Side-chain changes in a minibinder against bacterial ribonuclease H

The target is a bacterial ribonuclease H, an enzyme that cleaves the RNA strand of RNA–DNA hybrids. All structures and outcomes described here are model-based predictions, and none has been tested experimentally.

Target sequence: MESLPSKTEIVKIYSDGACSGNPGRGGYGVVLIDGGNRTELSQGYRLTTNNRMELLAAITALQSLEGKRRVKLYTDSRYISEAINLGWVKTWQAKNWRKSGRGKVLNPDLWQKLVGLLDKHQVEVIWVEGHAGHKENERADRLAVAAAKSPALAADEGYENSQASDQPALF

Starting design: VTELDEVEDLYEDLIERFSEARRSASRSGDEEFRRRYLSPEGKRAVEEEFQALLARIAELRAQ

Predicted starting complex, target first:
Amino acid sequence: MESLPSKTEIVKIYSDGACSGNPGRGGYGVVLIDGGNRTELSQGYRLTTNNRMELLAAITALQSLEGKRRVKLYTDSRYISEAINLGWVKTWQAKNWRKSGRGKVLNPDLWQKLVGLLDKHQVEVIWVEGHAGHKENERADRLAVAAAKSPALAADEGYENSQASDQPALF
Amino acid sequence: VTELDEVEDLYEDLIERFSEARRSASRSGDEEFRRRYLSPEGKRAVEEEFQALLARIAELRAQ
Repeated sequence: MESLPSKTEIVKIYSDGACSGNPGRGGYGVVLIDGGNRTELSQGYRLTTNNRMELLAAITALQSLEGKRRVKLYTDSRYISEAINLGWVKTWQAKNWRKSGRGKVLNPDLWQKLVGLLDKHQVEVIWVEGHAGHKENERADRLAVAAAKSPALAADEGYENSQASDQPALF
Repeated sequence: VTELDEVEDLYEDLIERFSEARRSASRSGDEEFRRRYLSPEGKRAVEEEFQALLARIAELRAQ
């Protein structure tokens, strides 16, 4: 009997970012588990930040899904987990990507992409303590670190374009 | 802009910066930067700052 994945099956995503400076060379790693199928994704970047790699890991993983899915996203990033789970992202969105006070939202380009994916899918963001024996998060970390050391580095254009201009930094 | 708005911004800023800083410090040779984010004393100081801001937020919301 052939077993087919159903659209009600929960996709598990384990994501991590790494950067060997801040800013500096970085990468992200993803382990995606869907109905017994396991996929690993990674990409290195020549000039980026830790928090941007964390965001790109989540974005890439969710972009890889077909159709609307139920997702558990496991991350060791308090930046991502608190922004989503404590409702900061909804507040930023309602205020046209400004904070409630006088501060500026960092990385608004990536947050806007991620929010679109969070709205498309049914996503539960689960914070995990880093390096605490979560095998799939440890694999995602190793993928991120290896990608950052790869000879095949991409450009984080949102970050690099802001560096190349006199415009205020938005990352 | 209320005091609650400003204190919430400070908490968000603290989380953003410390997420960036901890990973950066683990790769740095700068002794003061490493001590700030990686030593037991530094980690405790950061966590106390988190808790102070959260307590202030709770006070302001109760008004």

The 63-residue binder lays its first helix along the target. Near the start of that helix, binder Asp5, Glu6, Asp9 and Asp13 meet the target loop running from Lys99 to Gly103. Binder Tyr11, Glu12 and Ile15 gather around target Trp88. Farther along, binder Glu20 hydrogen bonds to target Asn22 and the stretch from Thr49 to Asn51, while binder Arg23 reaches target Asp16 and Asp141. From the binder's third helix, Glu47 and Phe50 contact target Arg78.

Each step alters the best design so far, called the template, and is compared with it. Changes are carried forward only when the variant ranks higher.

1. E6Q removes the charge from binder Glu6, which forms a salt bridge with target Arg102. Owing to this change, the complex is predicted to weaken, and the template is kept. The variant cannot be placed reliably on the target, so its contacts are unknown. Lost attraction to the positively charged loop is a plausible cause.

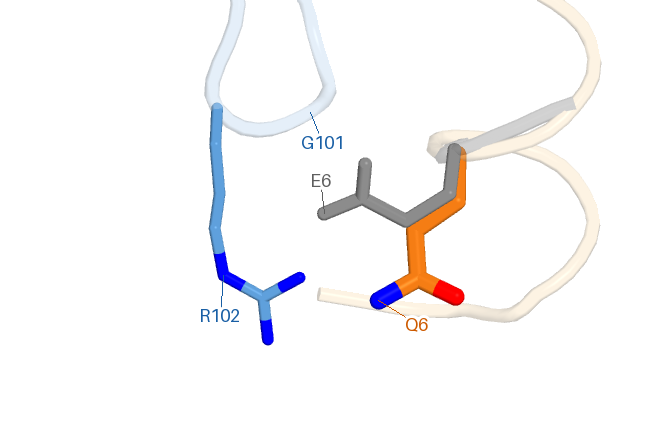
E6Q is overlaid on the earlier pose near target Gly101 and Arg102, with the old side chain in gray, the new one in orange and target residues in blue. The close-ups each come from a single predicted structure, whose polar contacts are dashed; only those that persist from model to model count as bonds in the text.

2. Here R23K is examined. Binder Arg23 pairs with target Asp16 and Asp141, hydrogen bonds to the Gly17 backbone and rests against Asn50. Predicted binding is greatly enhanced by the change, which enters the template. Lys23 keeps the contacts with target Asp16 and Asn50 and trades Asp141 for salt bridges to Glu54 and Asp76. Its compact ammonium group probably fits among these clustered carboxylates better than arginine's broad guanidinium does.

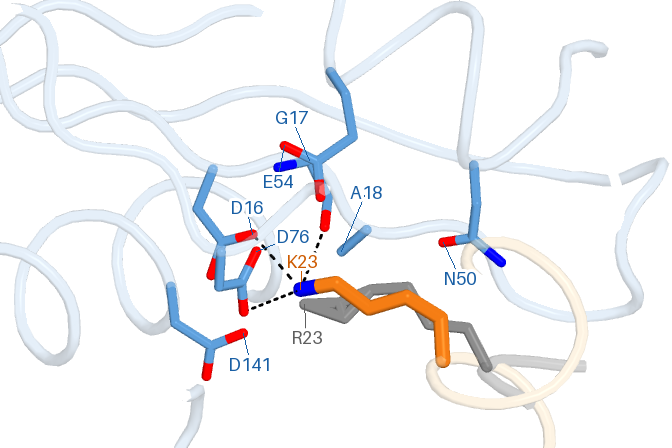
R23K is shown among target Asp16, Asn50, Glu54, Asp76 and Asp141.

3. D9Q replaces binder Asp9, which hydrogen bonds to the target backbone from Ser100 through Gly103 and lies against Gly101. Under this variant, interaction with the target is expected to be strongly disfavoured, so Asp9 stays. No dependable pose emerges. A short carboxylate can accept hydrogen bonds from several backbone amides at once, an arrangement the longer, neutral glutamine probably cannot reproduce.

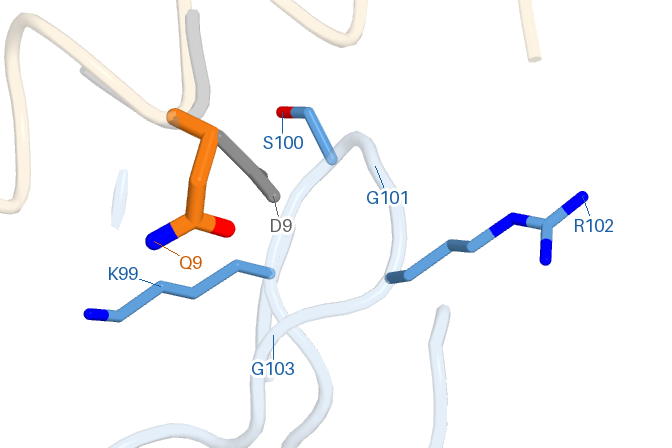
D9Q is overlaid on the earlier pose beside target Lys99 through Gly103.

4. Y11T/E16D shortens two side chains of the first helix. Binder Tyr11 hydrogen bonds to target Glu82 and touches Leu86 and Trp88. Binder Glu16 pairs with target Lys99, lies against Tyr79 and Leu106, and hydrogen bonds to Asn51 and the Leu106 backbone. The prediction: binding deteriorates sharply versus the template, and both changes are dropped. Thr11 retains only target Trp88, and the new aspartate only Asn51. The binder shifts, and its Asp9 loses part of its hold on the target loop. Aspartate may be too short to reach Lys99 and Leu106, though this pair alone cannot apportion the loss.

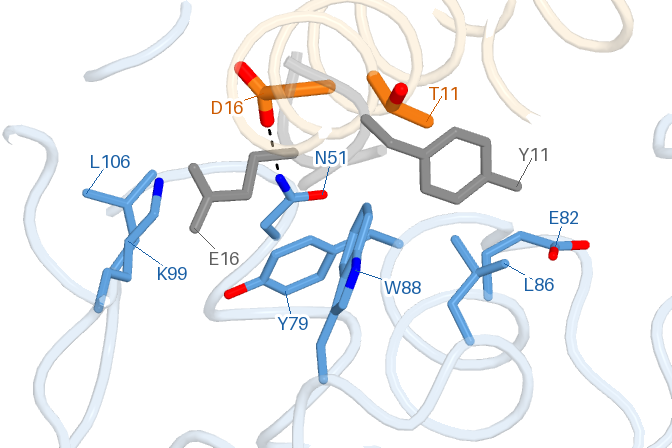
Y11T/E16D is shown with target Asn51, Tyr79, Glu82, Trp88, Lys99 and Leu106.

5. Y11T alone replaces the binder tyrosine that contacts target Glu82, Leu86 and Trp88. In this variant, predicted recognition of the target is poorer than in the template, which stands. Thr11 touches only Trp88, and contacts rearrange elsewhere, with binder Ile15 leaving target Glu82 and binder Lys43 leaving Glu129. Threonine branches close to the backbone and may sit awkwardly here. The milder loss than in step 4 suggests that E16D did harm of its own.

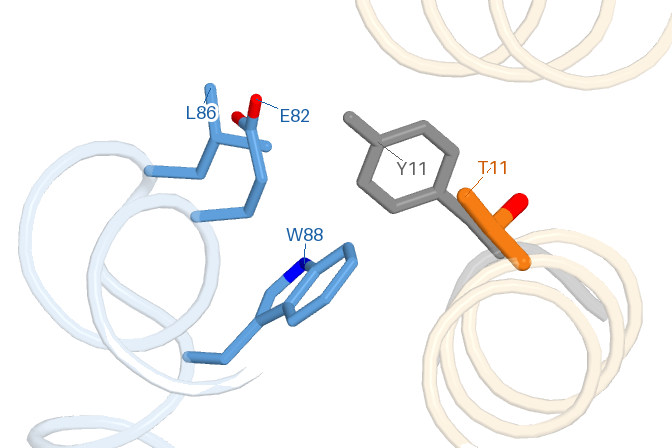
Y11T is shown beside target Glu82, Leu86 and Trp88.

6. S26E lengthens binder Ser26, which sits late in the first helix and only grazes target His131. Should this change be made, recognition of the target is predicted to improve, so it joins the template. Glu26 lies against His131 and hydrogen bonds to it, while binder Glu20 gains a hydrogen bond to target Thr49. The added reach apparently outweighs the cost of bringing a negative charge near target Asp76.

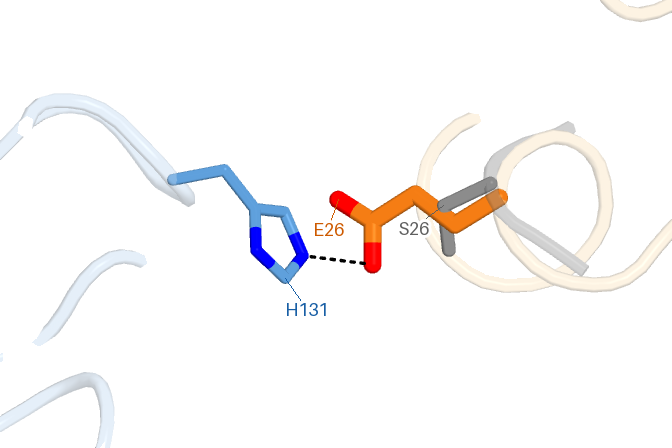
S26E is shown next to target His131.

7. S19Y puts a large ring in place of binder Ser19, which hydrogen bonds to the backbone of target Tyr79. Owing to this change, the modelled complex weakens, and serine is retained. Tyr19 rests against Tyr79 without the hydrogen bond, and binder Phe18 loses contact with target Arg78. The site seems to suit a small hydroxyl-bearing side chain that can approach the backbone closely.

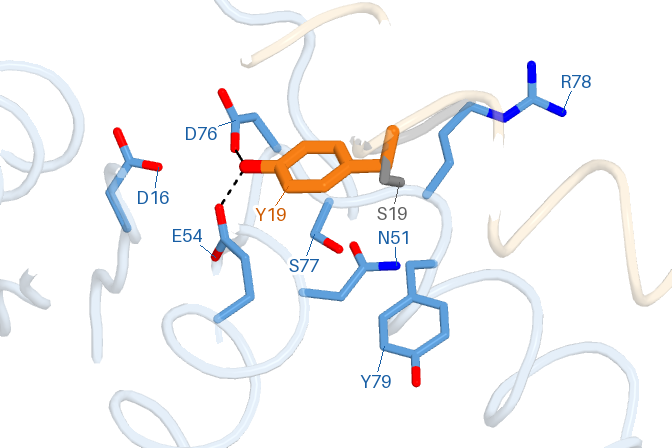
S19Y is shown with target Asn51, Asp76, Ser77, Arg78 and Tyr79.

8. Here E12M/E26N is examined. Binder Glu12 lies against target Trp88, Trp92 and Lys99 and hydrogen bonds to Trp92 and Ser100, while binder Glu26 engages His131. Computed binding is greatly diminished by the pair, and neither change is kept. Met12 still touches both tryptophans but makes no hydrogen bonds, and Asn26 hardly reaches His131. Polar contacts vanish at both sites, so either or both could account for the loss.

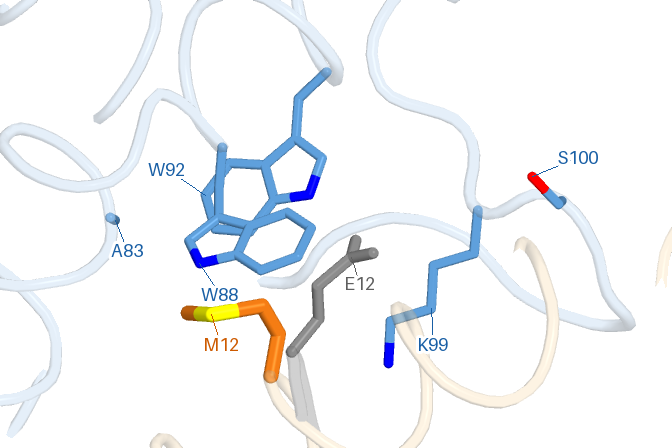
E12M is shown among target Trp88, Trp92, Lys99 and Ser100.

9. Y11A/F18Y removes the binder Tyr11 ring from target Glu82, Leu86 and Trp88, and adds a hydroxyl to binder Phe18, which leans on target Arg78. Under this variant, interaction is predicted to be favoured, and both changes enter the template. Ala11 only brushes Trp88, as Tyr18 does Arg78. However, binder Ile15 gains contact with those same target residues, and binder Glu12 gains a salt bridge to Lys99. Small, helix-favouring alanine may let its neighbours settle in a way threonine does not, but neither change is isolated, so neither can take the credit.

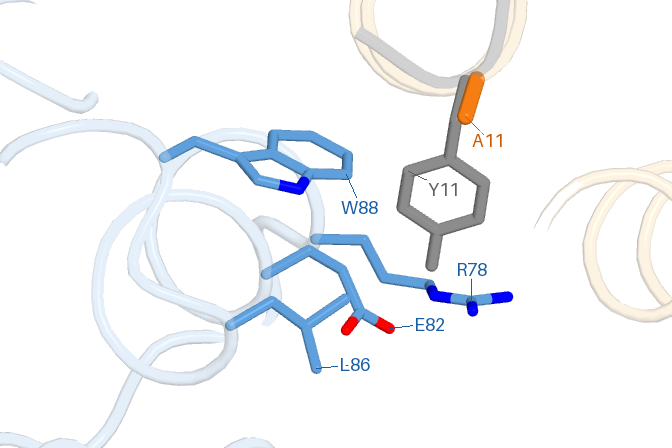
Y11A is shown with target Arg78, Glu82, Leu86 and Trp88.

10. A11P/E12Q alters binder Ala11, at the edge of target Trp88, and binder Glu12, which touches Trp88, hydrogen bonds to Trp92 and pairs with Lys99. The prediction: binding holds about steady, and the template is unchanged. Pro11 rests on Trp88, while Gln12 keeps both tryptophan contacts and the hydrogen bond but loses the salt bridge. The charge at position 12 may be dispensable. Proline usually strains a helix, and new contacts from binder Asp5, Glu6 and Glu8 to the target loop could be masking a cost.

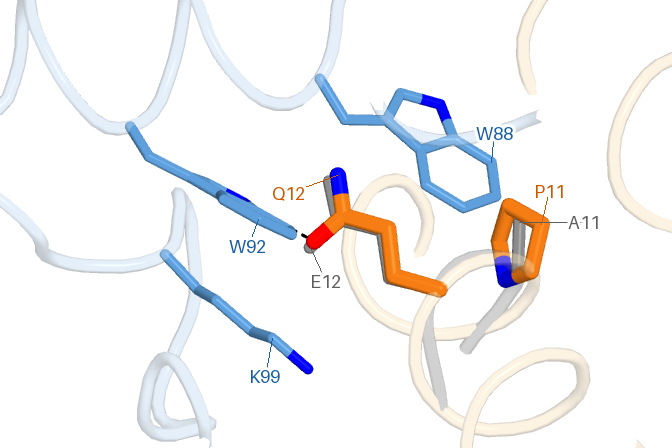
A11P/E12Q is shown beside target Trp88, Trp92 and Lys99.

11. D13W replaces binder Asp13, a salt-bridge partner of target Lys99. In this variant, modelled recognition is poorer than in the template, so aspartate stays. Trp13 makes little contact with Lys99, and hydrogen bonds from binder Glu8 to target Ser100 and binder Glu20 to target Asn50 disappear. The likely problem is that a charge pair is surrendered for a ring that finds little to rest on.

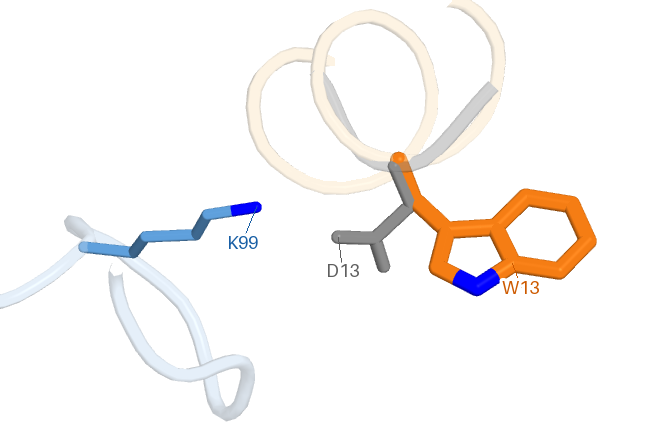
D13W is shown next to target Lys99.

12. E8K reverses the charge of binder Glu8, which hydrogen bonds to target Ser100. Should this change be made, recognition is expected to continue essentially unaltered, and it is not adopted. Lys8 touches Ser100 without the hydrogen bond, and binder Glu12 loses its salt bridge to target Lys99. Neither interaction seems essential, which for the salt bridge agrees with step 10.

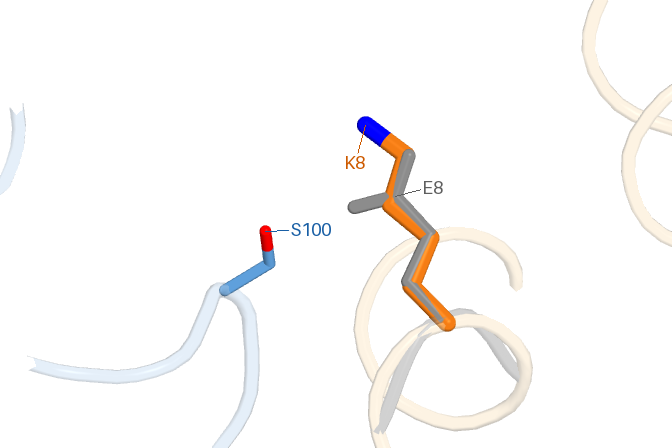
E8K is shown next to target Ser100.

13. V1W enlarges the binder's first residue, which precedes the helix and touches target Gly101 and Arg102. With this change, the complex is predicted to stay about as stable as before, and valine remains. Trp1 keeps both contacts and adds a hydrogen bond to the Gly101 backbone. Chain ends are often mobile, which may be why the extra bond counts for little.

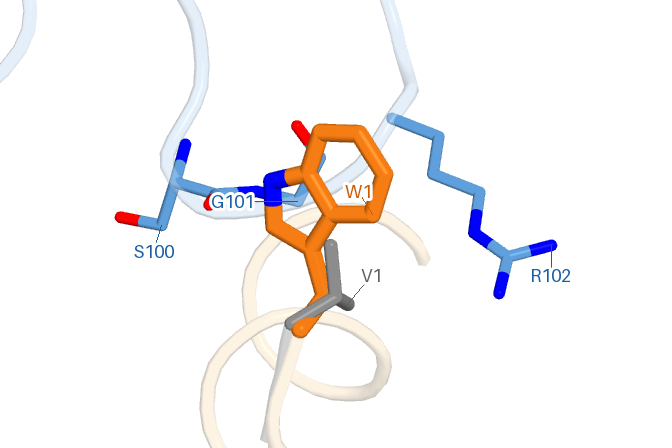
V1W is shown with target Ser100, Gly101 and Arg102.

14. Here L54I is examined, at a position in the binder's third helix that contacts target Leu86. Predicted binding is largely unaffected by it, and the template keeps leucine. Ile54 only skims Leu86, suggesting that this hydrophobic contact contributes little.

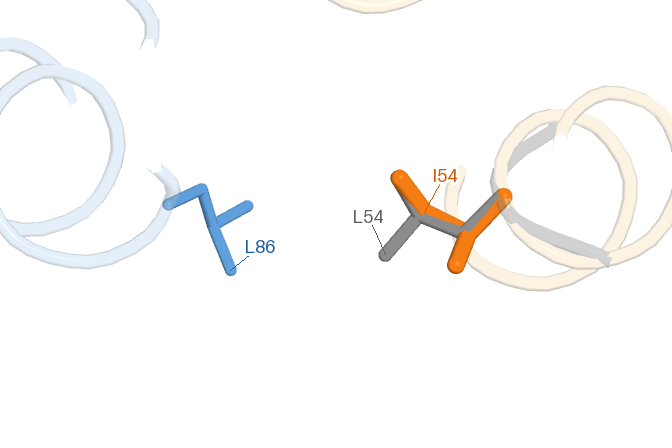
L54I is shown beside target Leu86.

15. Y18D puts an acid in place of binder Tyr18, which has only marginal contact with target Arg78. Under this variant, interaction is expected to be about the same, so Tyr18 stays. Asp18 finds no consistent partner. Binder Arg22 loses its bonds to target Asp76 and sits near the like-charged Arg78, while binder Ser19 gains a hydrogen bond to target Asn51. These shifts may offset each other, and the ring at position 18 appears unnecessary in this template.

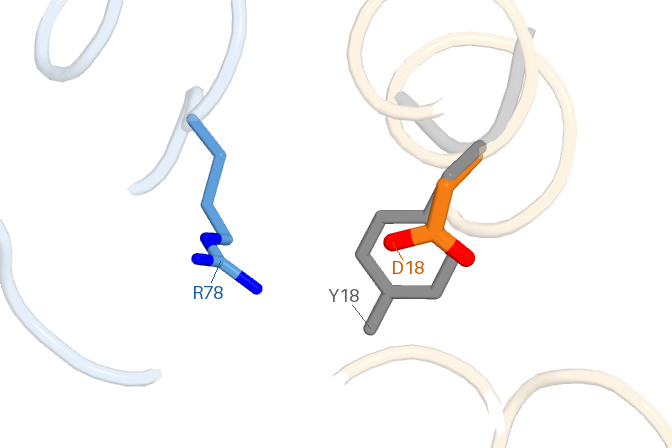
Y18D is shown near target Arg78.

16. E12K/S19E changes binder Glu12, the partner of target Trp88, Trp92 and Lys99, together with binder Ser19, which touches target Tyr79 and bonds to its backbone. The prediction: binding deteriorates severely versus the template, and the pair is discarded. Lys12 touches the tryptophans but loses the hydrogen bond and salt bridge. Glu19 lies along target Ser77, Arg78 and Tyr79 without the backbone bond. Beyond those losses, a positive charge near target Lys99 or a larger residue at position 19 could hurt, and their effects cannot be separated here.

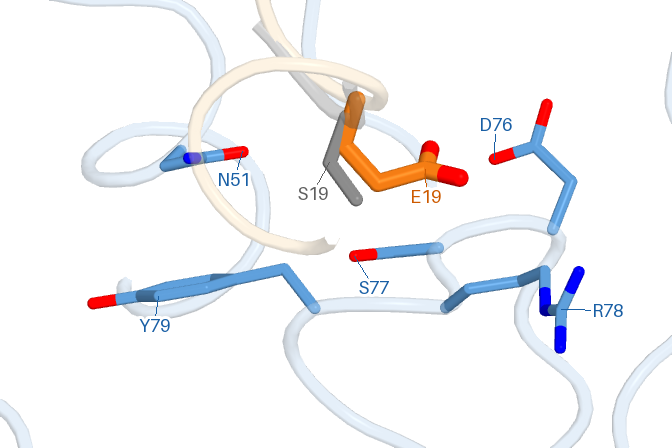
S19E is shown with target Asn51, Asp76, Ser77, Arg78 and Tyr79.

17. E16L/R27W makes two charged positions hydrophobic. Binder Glu16 pairs with target Lys99 and contacts Asn51, Tyr79 and Leu106, and binder Arg27 pairs with target Asp141. In this variant, computed recognition is poorer than in the template, which is retained. Leu16 preserves those contacts except the salt bridge, and Trp27 spreads over target Ala18, Cys19, Ser20, Val145 and Lys149. Binder Glu20 also loses contacts with target Asn50. The new packing apparently fails to repay the lost polar interactions, although neither change is tested alone.

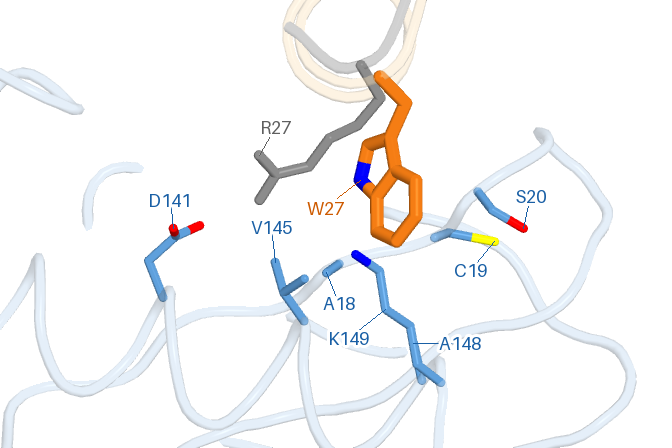
R27W is shown among target Ala18, Cys19, Ser20, Asp141, Val145 and Lys149.

18. I15Y/S19V enlarges binder Ile15, nestled against target Arg78, Glu82 and Trp88, and removes the binder Ser19 hydroxyl that bonds to the target Tyr79 backbone. Should both changes be made, recognition is predicted to deteriorate greatly, so neither is kept. The pose is too uncertain to give contacts. Crowding at position 15 is one possible cause, and another is the missing serine hydrogen bond, as in steps 7 and 16.

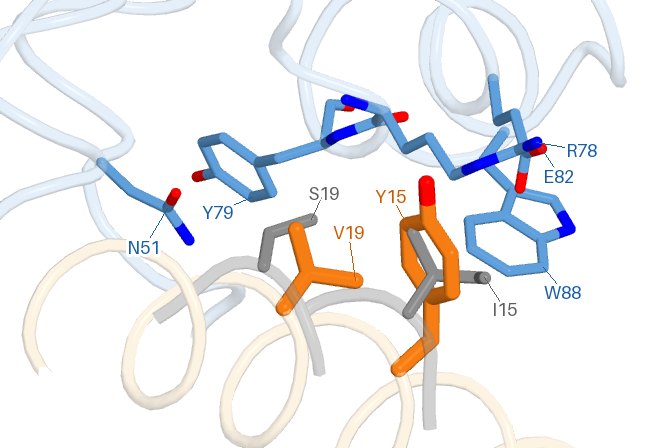
I15Y/S19V is shown with target Asn51, Arg78, Tyr79, Glu82 and Trp88.

19. S24E replaces binder Ser24, which hydrogen bonds to target Asn50. With this change, the modelled complex holds together about as before, and the template stands. Glu24 only grazes target Asn22, and binder Glu20 loses some hydrogen bonding to Asn50. Binder Glu26 is no longer close to the like-charged target Asp76, which may compensate.

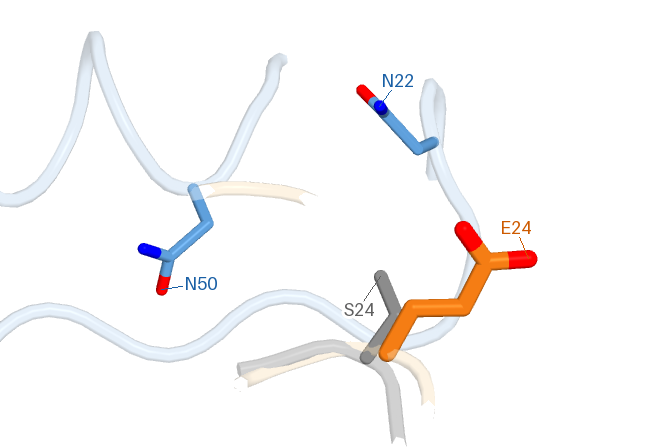
S24E is shown beside target Asn22 and Asn50.

The best design overall is the template established in step 9. It carries Y11A/F18Y/R23K/S26E, ranks far above the starting design and has a confidently predicted interface.

Final design: VTELDEVEDLAEDLIERYSEARKSAERSGDEEFRRRYLSPEGKRAVEEEFQALLARIAELRAQ

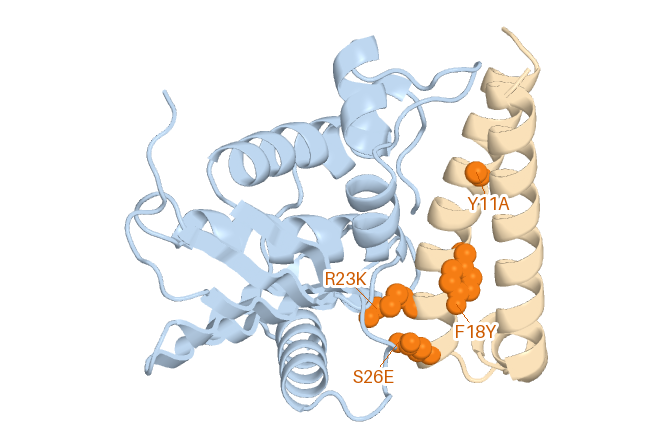
The whole final complex is shown with the target in pale blue, the binder in pale orange and the Y11A/F18Y/R23K/S26E side chains as orange spheres.

For this target, the predictions favour a helix that matches two oppositely charged regions. Facing the target's Lys99 to Gly103 loop, they favour acids: above all binder Asp9 for its backbone hydrogen bonds, along with Asp13 and probably a full-length Glu16 for target Lys99. Glutamate is also preferred to glutamine at binder position 6, although its salt bridge does not appear in every model. Facing the target's acidic cluster of Asp16, Glu54 and Asp76, they strongly favour lysine over arginine at binder position 23, with glutamate at 26 to reach target His131.

Between these regions, the favoured binder keeps a small Ser19 against the target Tyr79 backbone and retains Glu20, never varied here, by target Asn50 and Asn51. Evidence from paired changes, which is less certain, supports isoleucine at binder position 15, alanine at 11, and a side chain at 12 that can accept a hydrogen bond from target Trp92. Binder positions 1, 8, 18, 24 and 54 tolerate the single changes tried without clear gain. The predictions argue against neutralising binder Glu6, Asp9 or Asp13, enlarging Ser19, placing threonine at 11, and trading well-placed salt bridges for hydrophobic bulk.